Fitting a minibinder to a MarR family regulator

How can a small protein cover greasy side chains while satisfying the polar groups scattered among them? That is the problem posed by this largely helical site on a DNA-binding MarR family transcriptional regulator from Actinomycetota.

Target sequence: MPASDQPTPPPPCGTEIPRLGYLLKHAALHYMRLTAAELEPLGIGPQQWAALNCLDEQAGLSQREVAELLGVDRTTMVALIDHLQKQGWVERHPRPDDRRKNDVRLTAEGRDVLRRGADVIDDCERRFLAALPDPGADQFKRALQAVIDAG

Starting binder, 86 residues: MSLEELIESLEEDDKKNAKGMLDIGKAFEEKDPTLKELKKMAKEYNRSARALAKKVVKGDELVEEVFVQLMNFGFLFFFFKFFLKQ

Co-folded model of the target and the binder:
């Protein structure tokens, strides 16, 4: 019985520059760990911050619309919004076209924590990209954007 | 109290769902799953998250604390899951 995943010739990949998928995943993990650690003193996790940012950029979105943007199911989004509301960061407003649906909007406190988190995120980006000499950081972000836009 | 300790304090069904989410997040970080494996992991993760979310919306504060921490821990996995819809 051979090994379930015959790895030939995988060693050249493992001992050289890894494939792009590996690089993207682990760079993202590094970035997310850094941002999570630096956001912690503000009392907000990275997903919570991302949800506030999404709500701020696209005011008037329903909970379903926000769930689609964040890639979570509806029940999960309701639970996340309940928590953000309990924190005082968001509030629900009945929609004029369907009172059973609610627009989710940031409170003044929610906008404040979003702004403070943005400052943290900006610093995290500088630290994350610090290993790249100028203009490597700008070039890296532009390259990522170009790849994203081509998709 | 650590996330693992909080999870151990949950009722058995909630504990199973929380452990499943935690294990999937760790596997995503520590291994290089194939696309097929990622799709399966995403389905299982979402099912477990939805089960915990139902408790959160009913006001279960202990489950809520675990749920929020797990959602933040697995945020990158959710991000990659979004790409799987493409």

Every structure and binding effect here is inferred by computation, not observed. Each design applies script-chosen edits to the incumbent, the best binder so far. Edited residues belong to the binder, and the residues they touch belong to the target.

Problem: Glu29 in helix 2 touches target Leu29 and forms a salt bridge with Arg33, Ala53 in helix 3 meets Thr75, and Phe82 in helix 4 grazes Glu68 and Gly71. What do Glu29Lys, Ala53Gly and Phe82Ala do?

Solution: The design ranks far lower, with no reliable bound arrangement. Lysine may repel Arg33 and glycine may loosen the helix, but the edits cannot be separated.

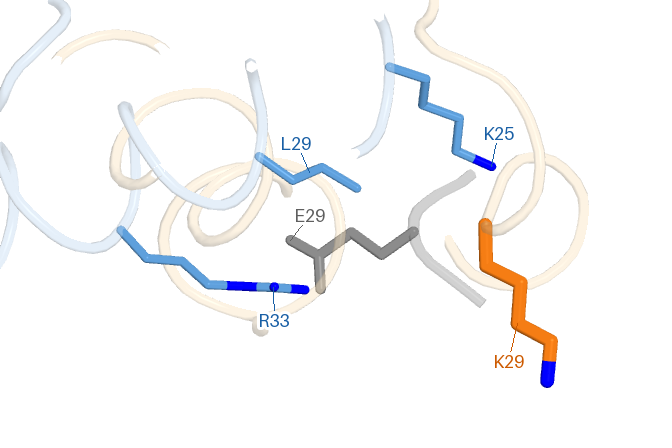
Glu29Lys overlaid on the incumbent's pose near Lys25, Leu29 and Arg33, with the old side chain gray, the new orange and target residues blue. These views use one predicted model apiece and draw its polar contacts as dashes; the text counts only contacts that most of the models share.

Problem: In helix 4, Val68 touches His83, while Asn72 rests on Gly45 and Pro46 and hydrogen-bonds to Gln48 and the Gln47 backbone. What follows from Val68Ile and Asn72Glu?

Solution: Predicted to bind more tightly, this becomes the incumbent. Ile68 stays against His83, Glu72 adds a hydrogen bond to the Gln48 backbone, and binder Phe83 reaches Leu24. A carboxylate plausibly suits the free backbone NH groups at the start of a target helix, though isoleucine may contribute too.

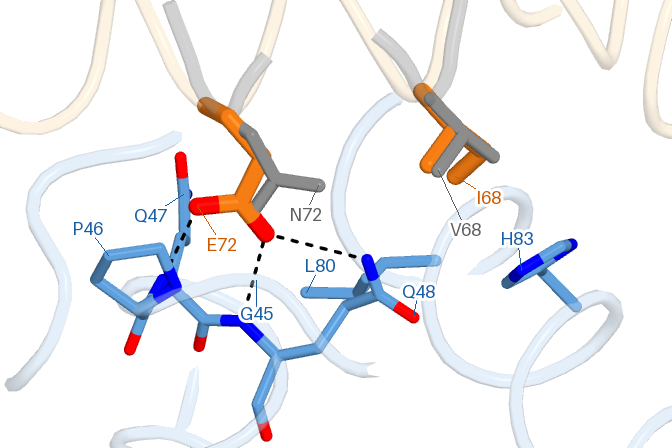
Asn72Glu and Val68Ile with target Gly45, Pro46, Gln47, Gln48 and His83.

Problem: Glu64 in helix 4 hydrogen-bonds to His83 and lies along Lys86, forming a salt bridge. Binder Lys81 has no consistent partner. How do Glu64Asp and Lys81Phe fare?

Solution: They rank far lower. Asp64 keeps the polar links but loses the packing against Lys86, and binder Phe83 leaves Leu24. Shorter reach or an exposed phenylalanine could be responsible.

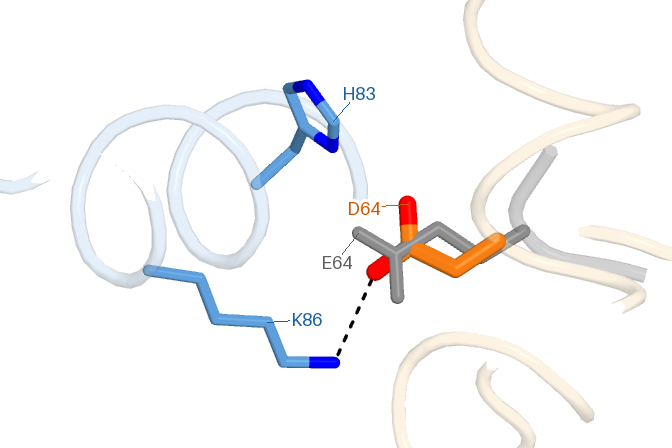
Glu64Asp beside target His83 and Lys86.

Problem: Along helix 4, Met71 touches Gln47 and Thr76, Glu72 holds the backbone of Gln47 and Gln48, and Phe78 brushes Gly71. What about Met71Glu, Glu72Asp and Phe78Asp?

Solution: The design is predicted to bind more weakly. Glu71 hydrogen-bonds to Gln47 and Asp78 stays marginal, while Asp72 loses the backbone bonds, probably because it is too short.

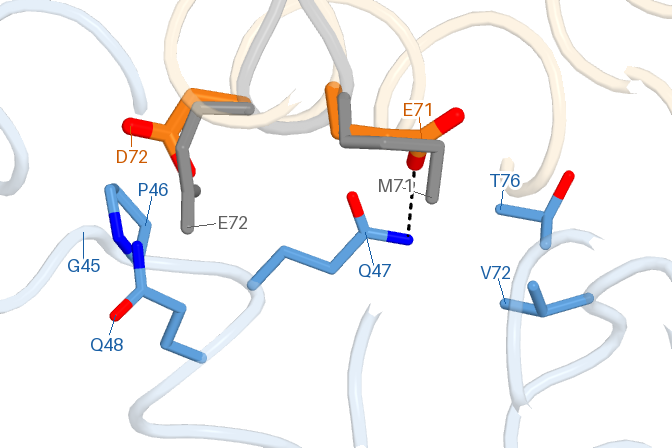
Glu72Asp and Met71Glu near target Gln47, Gln48 and Thr76.

Problem: Val57 in helix 3 sits against Val78 and Ala79, and binder Phe78 still skims Gly71. Where do Val57Ile and Phe78Asn land?

Solution: The pair ranks higher and is carried forward. Ile57 keeps the same partners and Asn78 settles against Val72, although binder Phe83 leaves Leu24. Fuller hydrophobic packing, removal of an underused aromatic ring, or both may help.

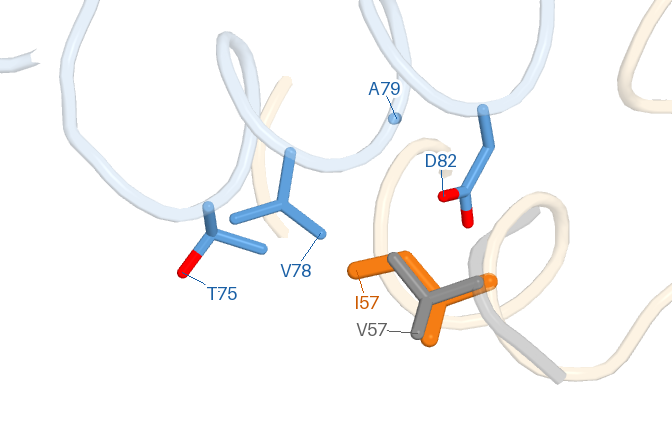
Val57Ile facing target Val78 and Ala79.

Problem: In helix 4, Phe67 covers Thr76 and Ala79, and Ile68 meets His83. What happens with Phe67Gln and Ile68Leu?

Solution: Predicted binding is much weaker. Leu68 retains His83, but Gln67 hardly reaches the old partners, and binder Met71 shifts from Thr76 to Leu80. Losing the ring's broad nonpolar face is a likely cost.

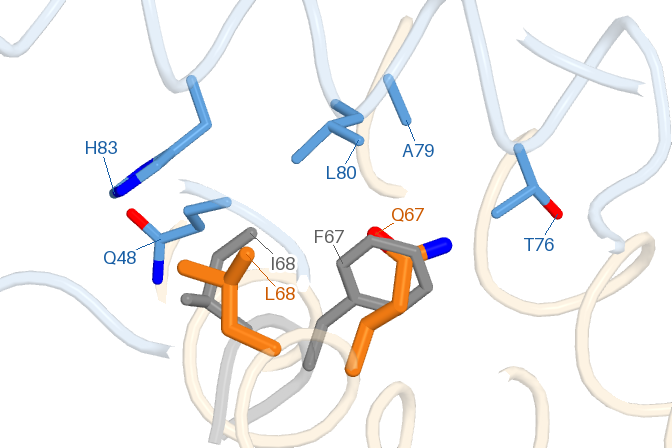
Phe67Gln and Ile68Leu near target Thr76, Ala79, Leu80 and His83.

Problem: Glu4 in helix 1 and Glu30 in helix 2 make no lasting target contact. Do Glu4Trp and Glu30Arg matter?

Solution: The ranking is essentially unchanged, and the incumbent stays. Neither replacement engages the target, which probably explains why.

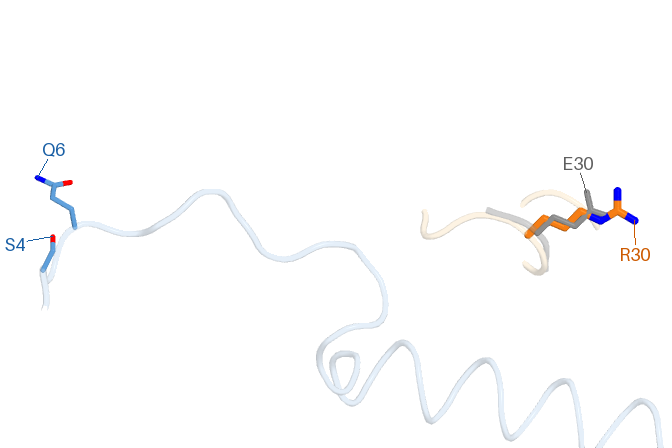
Glu30Arg with target Ser4 and Gln6.

Problem: Phe28 in helix 2 holds Lys25 through packing and a backbone hydrogen bond, Val56 in helix 3 touches Ala79, and Lys81 in helix 4 now bonds to the Gly71 backbone. What comes of Phe28Arg, Val56Tyr and Lys81Phe?

Solution: This design ranks far lower and cannot be placed on the target with confidence. Arginine may repel Lys25, tyrosine may crowd the interface, and phenylalanine lacks lysine's hydrogen-bond donor. Any of these could contribute.

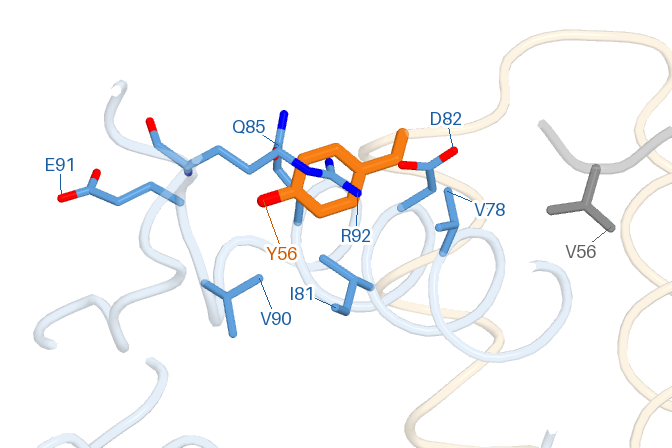
Val56Tyr overlaid on the incumbent's pose near target Val78, Ile81 and Asp82.

Problem: Glu29 pairs with Arg33, Glu30 is unengaged, and Arg50 in helix 3 forms a salt bridge with Asp73 while touching Thr75. How do Glu29Gln, Glu30Arg and Arg50Ser compare?

Solution: They rank about level and are not kept. Gln29 touches Leu29 and hydrogen-bonds to Arg33, Arg30 stays free, and Ser50 only skims the surface. Apparently neither salt bridge is essential, although gains and losses could cancel.

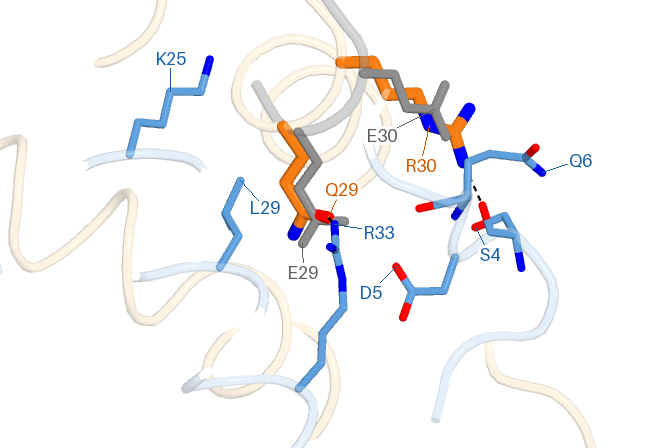
Glu29Gln and Glu30Arg near target Lys25, Leu29 and Arg33.

Problem: Pro33, in a binder loop, grazes Lys25, while Glu64 engages His83 and Lys86. What do Pro33Asp and Glu64Ile change?

Solution: The design is predicted to bind far more weakly. Asp33 finds no partner and Ile64 loses the hydrogen bond and salt bridge, though binder Met71 and Leu76 gain packing. As aspartate also fared badly at 64, both charge and reach may matter, but neither edit is tested alone.

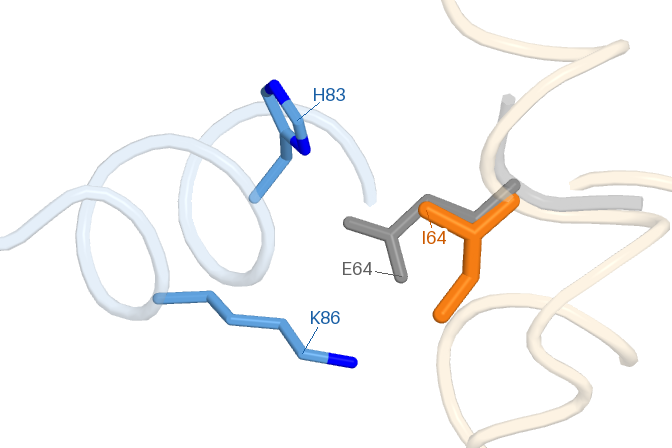
Glu64Ile beside target His83 and Lys86.

Problem: Glu29 contacts target Leu29 and Arg33, and Phe75 in helix 4 nestles among Met32, Pro46, Gln47 and Ala50. What is the effect of Glu29Leu and Phe75Tyr?

Solution: Predicted binding is about the same, so the incumbent remains. The leucine keeps target Leu29 and makes a backbone hydrogen bond with Lys25, but loses Arg33. Binder Asn78 gains a bond to Gln47. Tyr75 retains the same neighbors, suggesting that either ring fits.

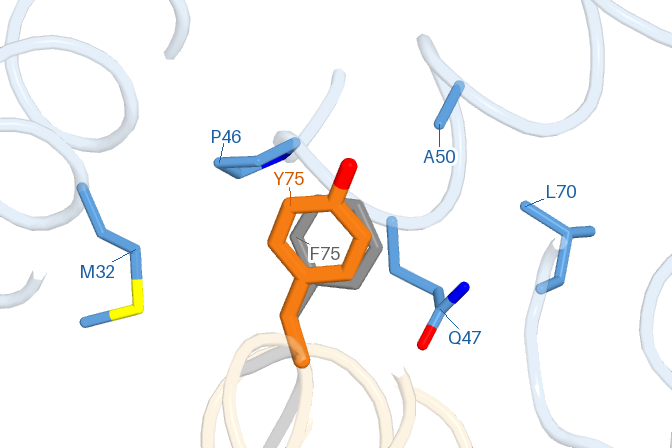
Phe75Tyr among target Met32, Pro46, Gln47 and Ala50.

Problem: Glu29 still pairs with Arg33. Late in helix 4, Phe79 brushes Leu69 and Leu70, and Phe82 leans on Glu68. What about Glu29Gln, Phe79Leu and Phe82Pro?

Solution: This ranks higher and becomes the incumbent. Gln29 hydrogen-bonds to Arg33, Leu79 fits against Leu70, Pro82 meets Gly71, and binder Asn78 bonds to Gln47. Since Gln29 appeared earlier without a gain, the smaller residues may be helping helix 4 fit beside the target loop.

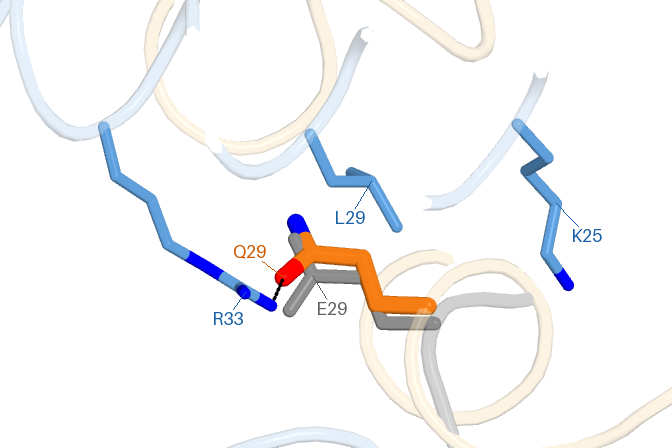
Glu29Gln with target Lys25, Leu29 and Arg33.

Problem: Ala53 touches Thr75, and Leu76 in helix 4 lies against Ala28 and Leu29. How do Ala53Tyr and Leu76Tyr fare?

Solution: The design drops far below the incumbent. Tyr53 spreads onto Val78 and Ala79, and Tyr76 trades Leu29 for Met32. Binder Asp32 gains a bond to His26, but binder Arg50, Val56 and Ile57 all lose packing, suggesting that the added bulk props helix 3 away.

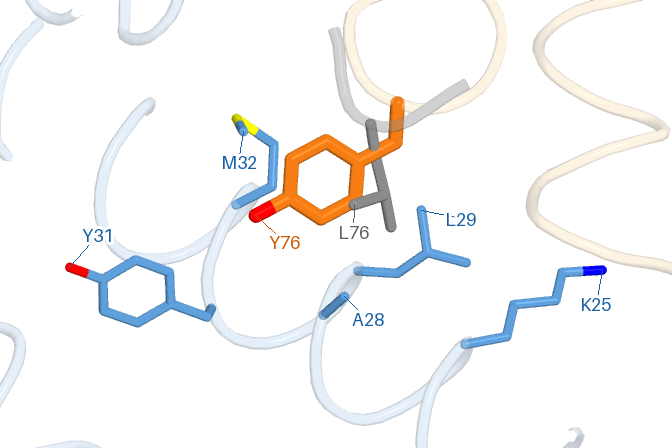
Leu76Tyr near target Ala28, Leu29 and Met32.

Problem: Arg50 pairs with Asp73 and, like Ala53, touches Thr75. What follows from Arg50Lys and Ala53Thr?

Solution: Weaker binding is predicted. Lys50 disengages and Thr53 makes only glancing contact. Binder Val56 and Phe67 lose Ala79 as packing shifts elsewhere. Because serine was tolerated at 50, the branched threonine is the likelier culprit.

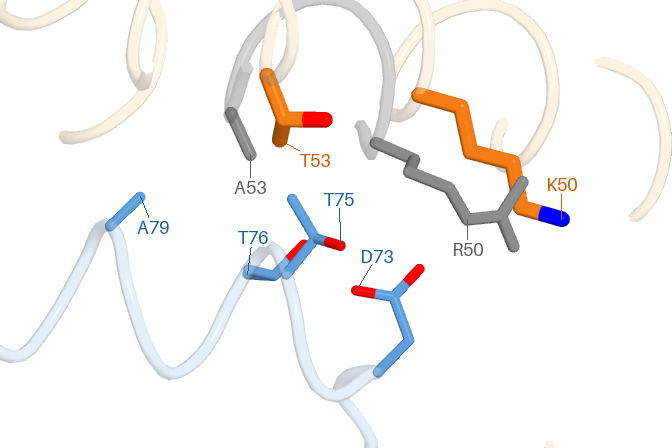
Arg50Lys and Ala53Thr near target Asp73, Thr75, Thr76 and Ala79.

Problem: Ala49 in helix 3 grazes Thr76, while Met71 rests on Gln47 and Thr76. What do Ala49Gly and Met71Gln do?

Solution: The ranking hardly moves, and neither edit is kept. Gly49 stays peripheral, Gln71 hydrogen-bonds to Gln47, and binder Asn78 loses its own bond there. The new polar contact may offset the losses.

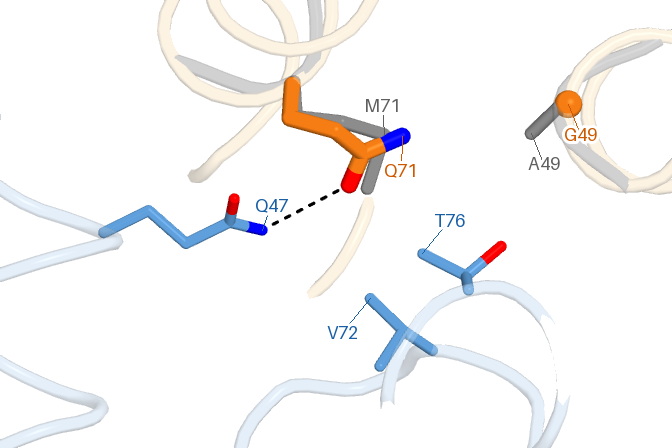
Met71Gln and Ala49Gly with target Gln47, Val72 and Thr76.

Problem: Phe67 covers Thr76 and Ala79, Glu72 holds Gln47 and Gln48, and Lys81 bonds to the Gly71 backbone. Where do Phe67Leu, Glu72Gln and Lys81Trp land?

Solution: They rank lower. Leu67 scarcely reaches Ala79, Gln72 loses Pro46 and Gln48, and Trp81 touches Gly71 without a hydrogen bond. New packing elsewhere apparently cannot make up for these losses.

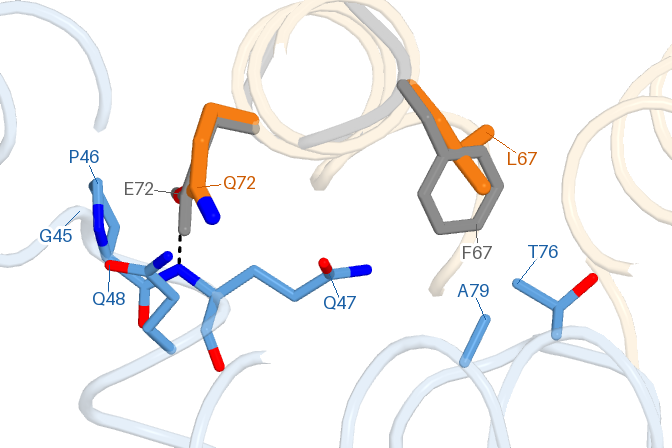
Glu72Gln and Phe67Leu near target Gln47, Gln48, Thr76 and Ala79.

The best design overall carries Glu29Gln, Val57Ile, Val68Ile, Asn72Glu, Phe78Asn, Phe79Leu and Phe82Pro. It ranks far higher than the start, with a confidently predicted interface.

Final sequence: MSLEELIESLEEDDKKNAKGMLDIGKAFQEKDPTLKELKKMAKEYNRSARALAKKVIKGDELVEEVFIQLMEFGFLFNLFKPFLKQ

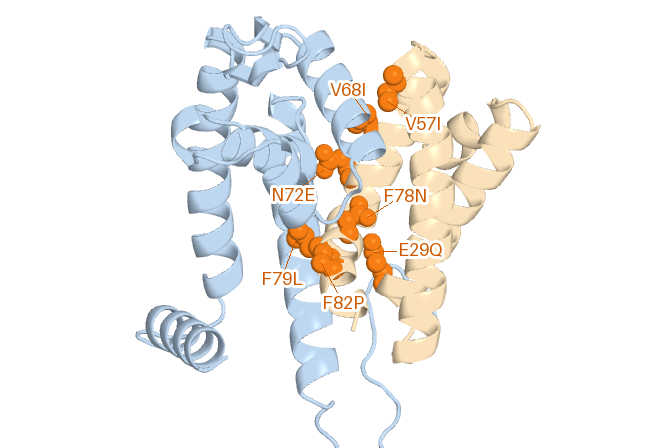
The final complex, with the target pale blue, the binder pale orange and side chains that differ from the start as orange spheres.

What does this target want? Edits came in groups, so individual preferences are inferences. The predictions favor an interface led by binder helix 4, with glutamate at 72 for the backbone of target Gln47 and Gln48, and glutamate at 64 for His83 and Lys86. Around these they favor phenylalanine at 67, an aromatic ring at 75, and aliphatic side chains at 68 and 76. Binder Asn78, Leu79, Lys81 and Pro82 suit the target stretch from Leu70 to Val72.

On helix 3, they favor alanine at 53 and aliphatic residues at 56 and 57, while Phe28 in helix 2 holds target Lys25. Binder position 29 accepts glutamate, glutamine or leucine, and 71 accepts methionine or glutamine. The predictions argue against shortening or neutralizing the glutamates at 64 and 72, removing the ring at 67, placing aromatics at 53, 56, 76 or 81, and pointing positive charges at target Lys25 and Arg33.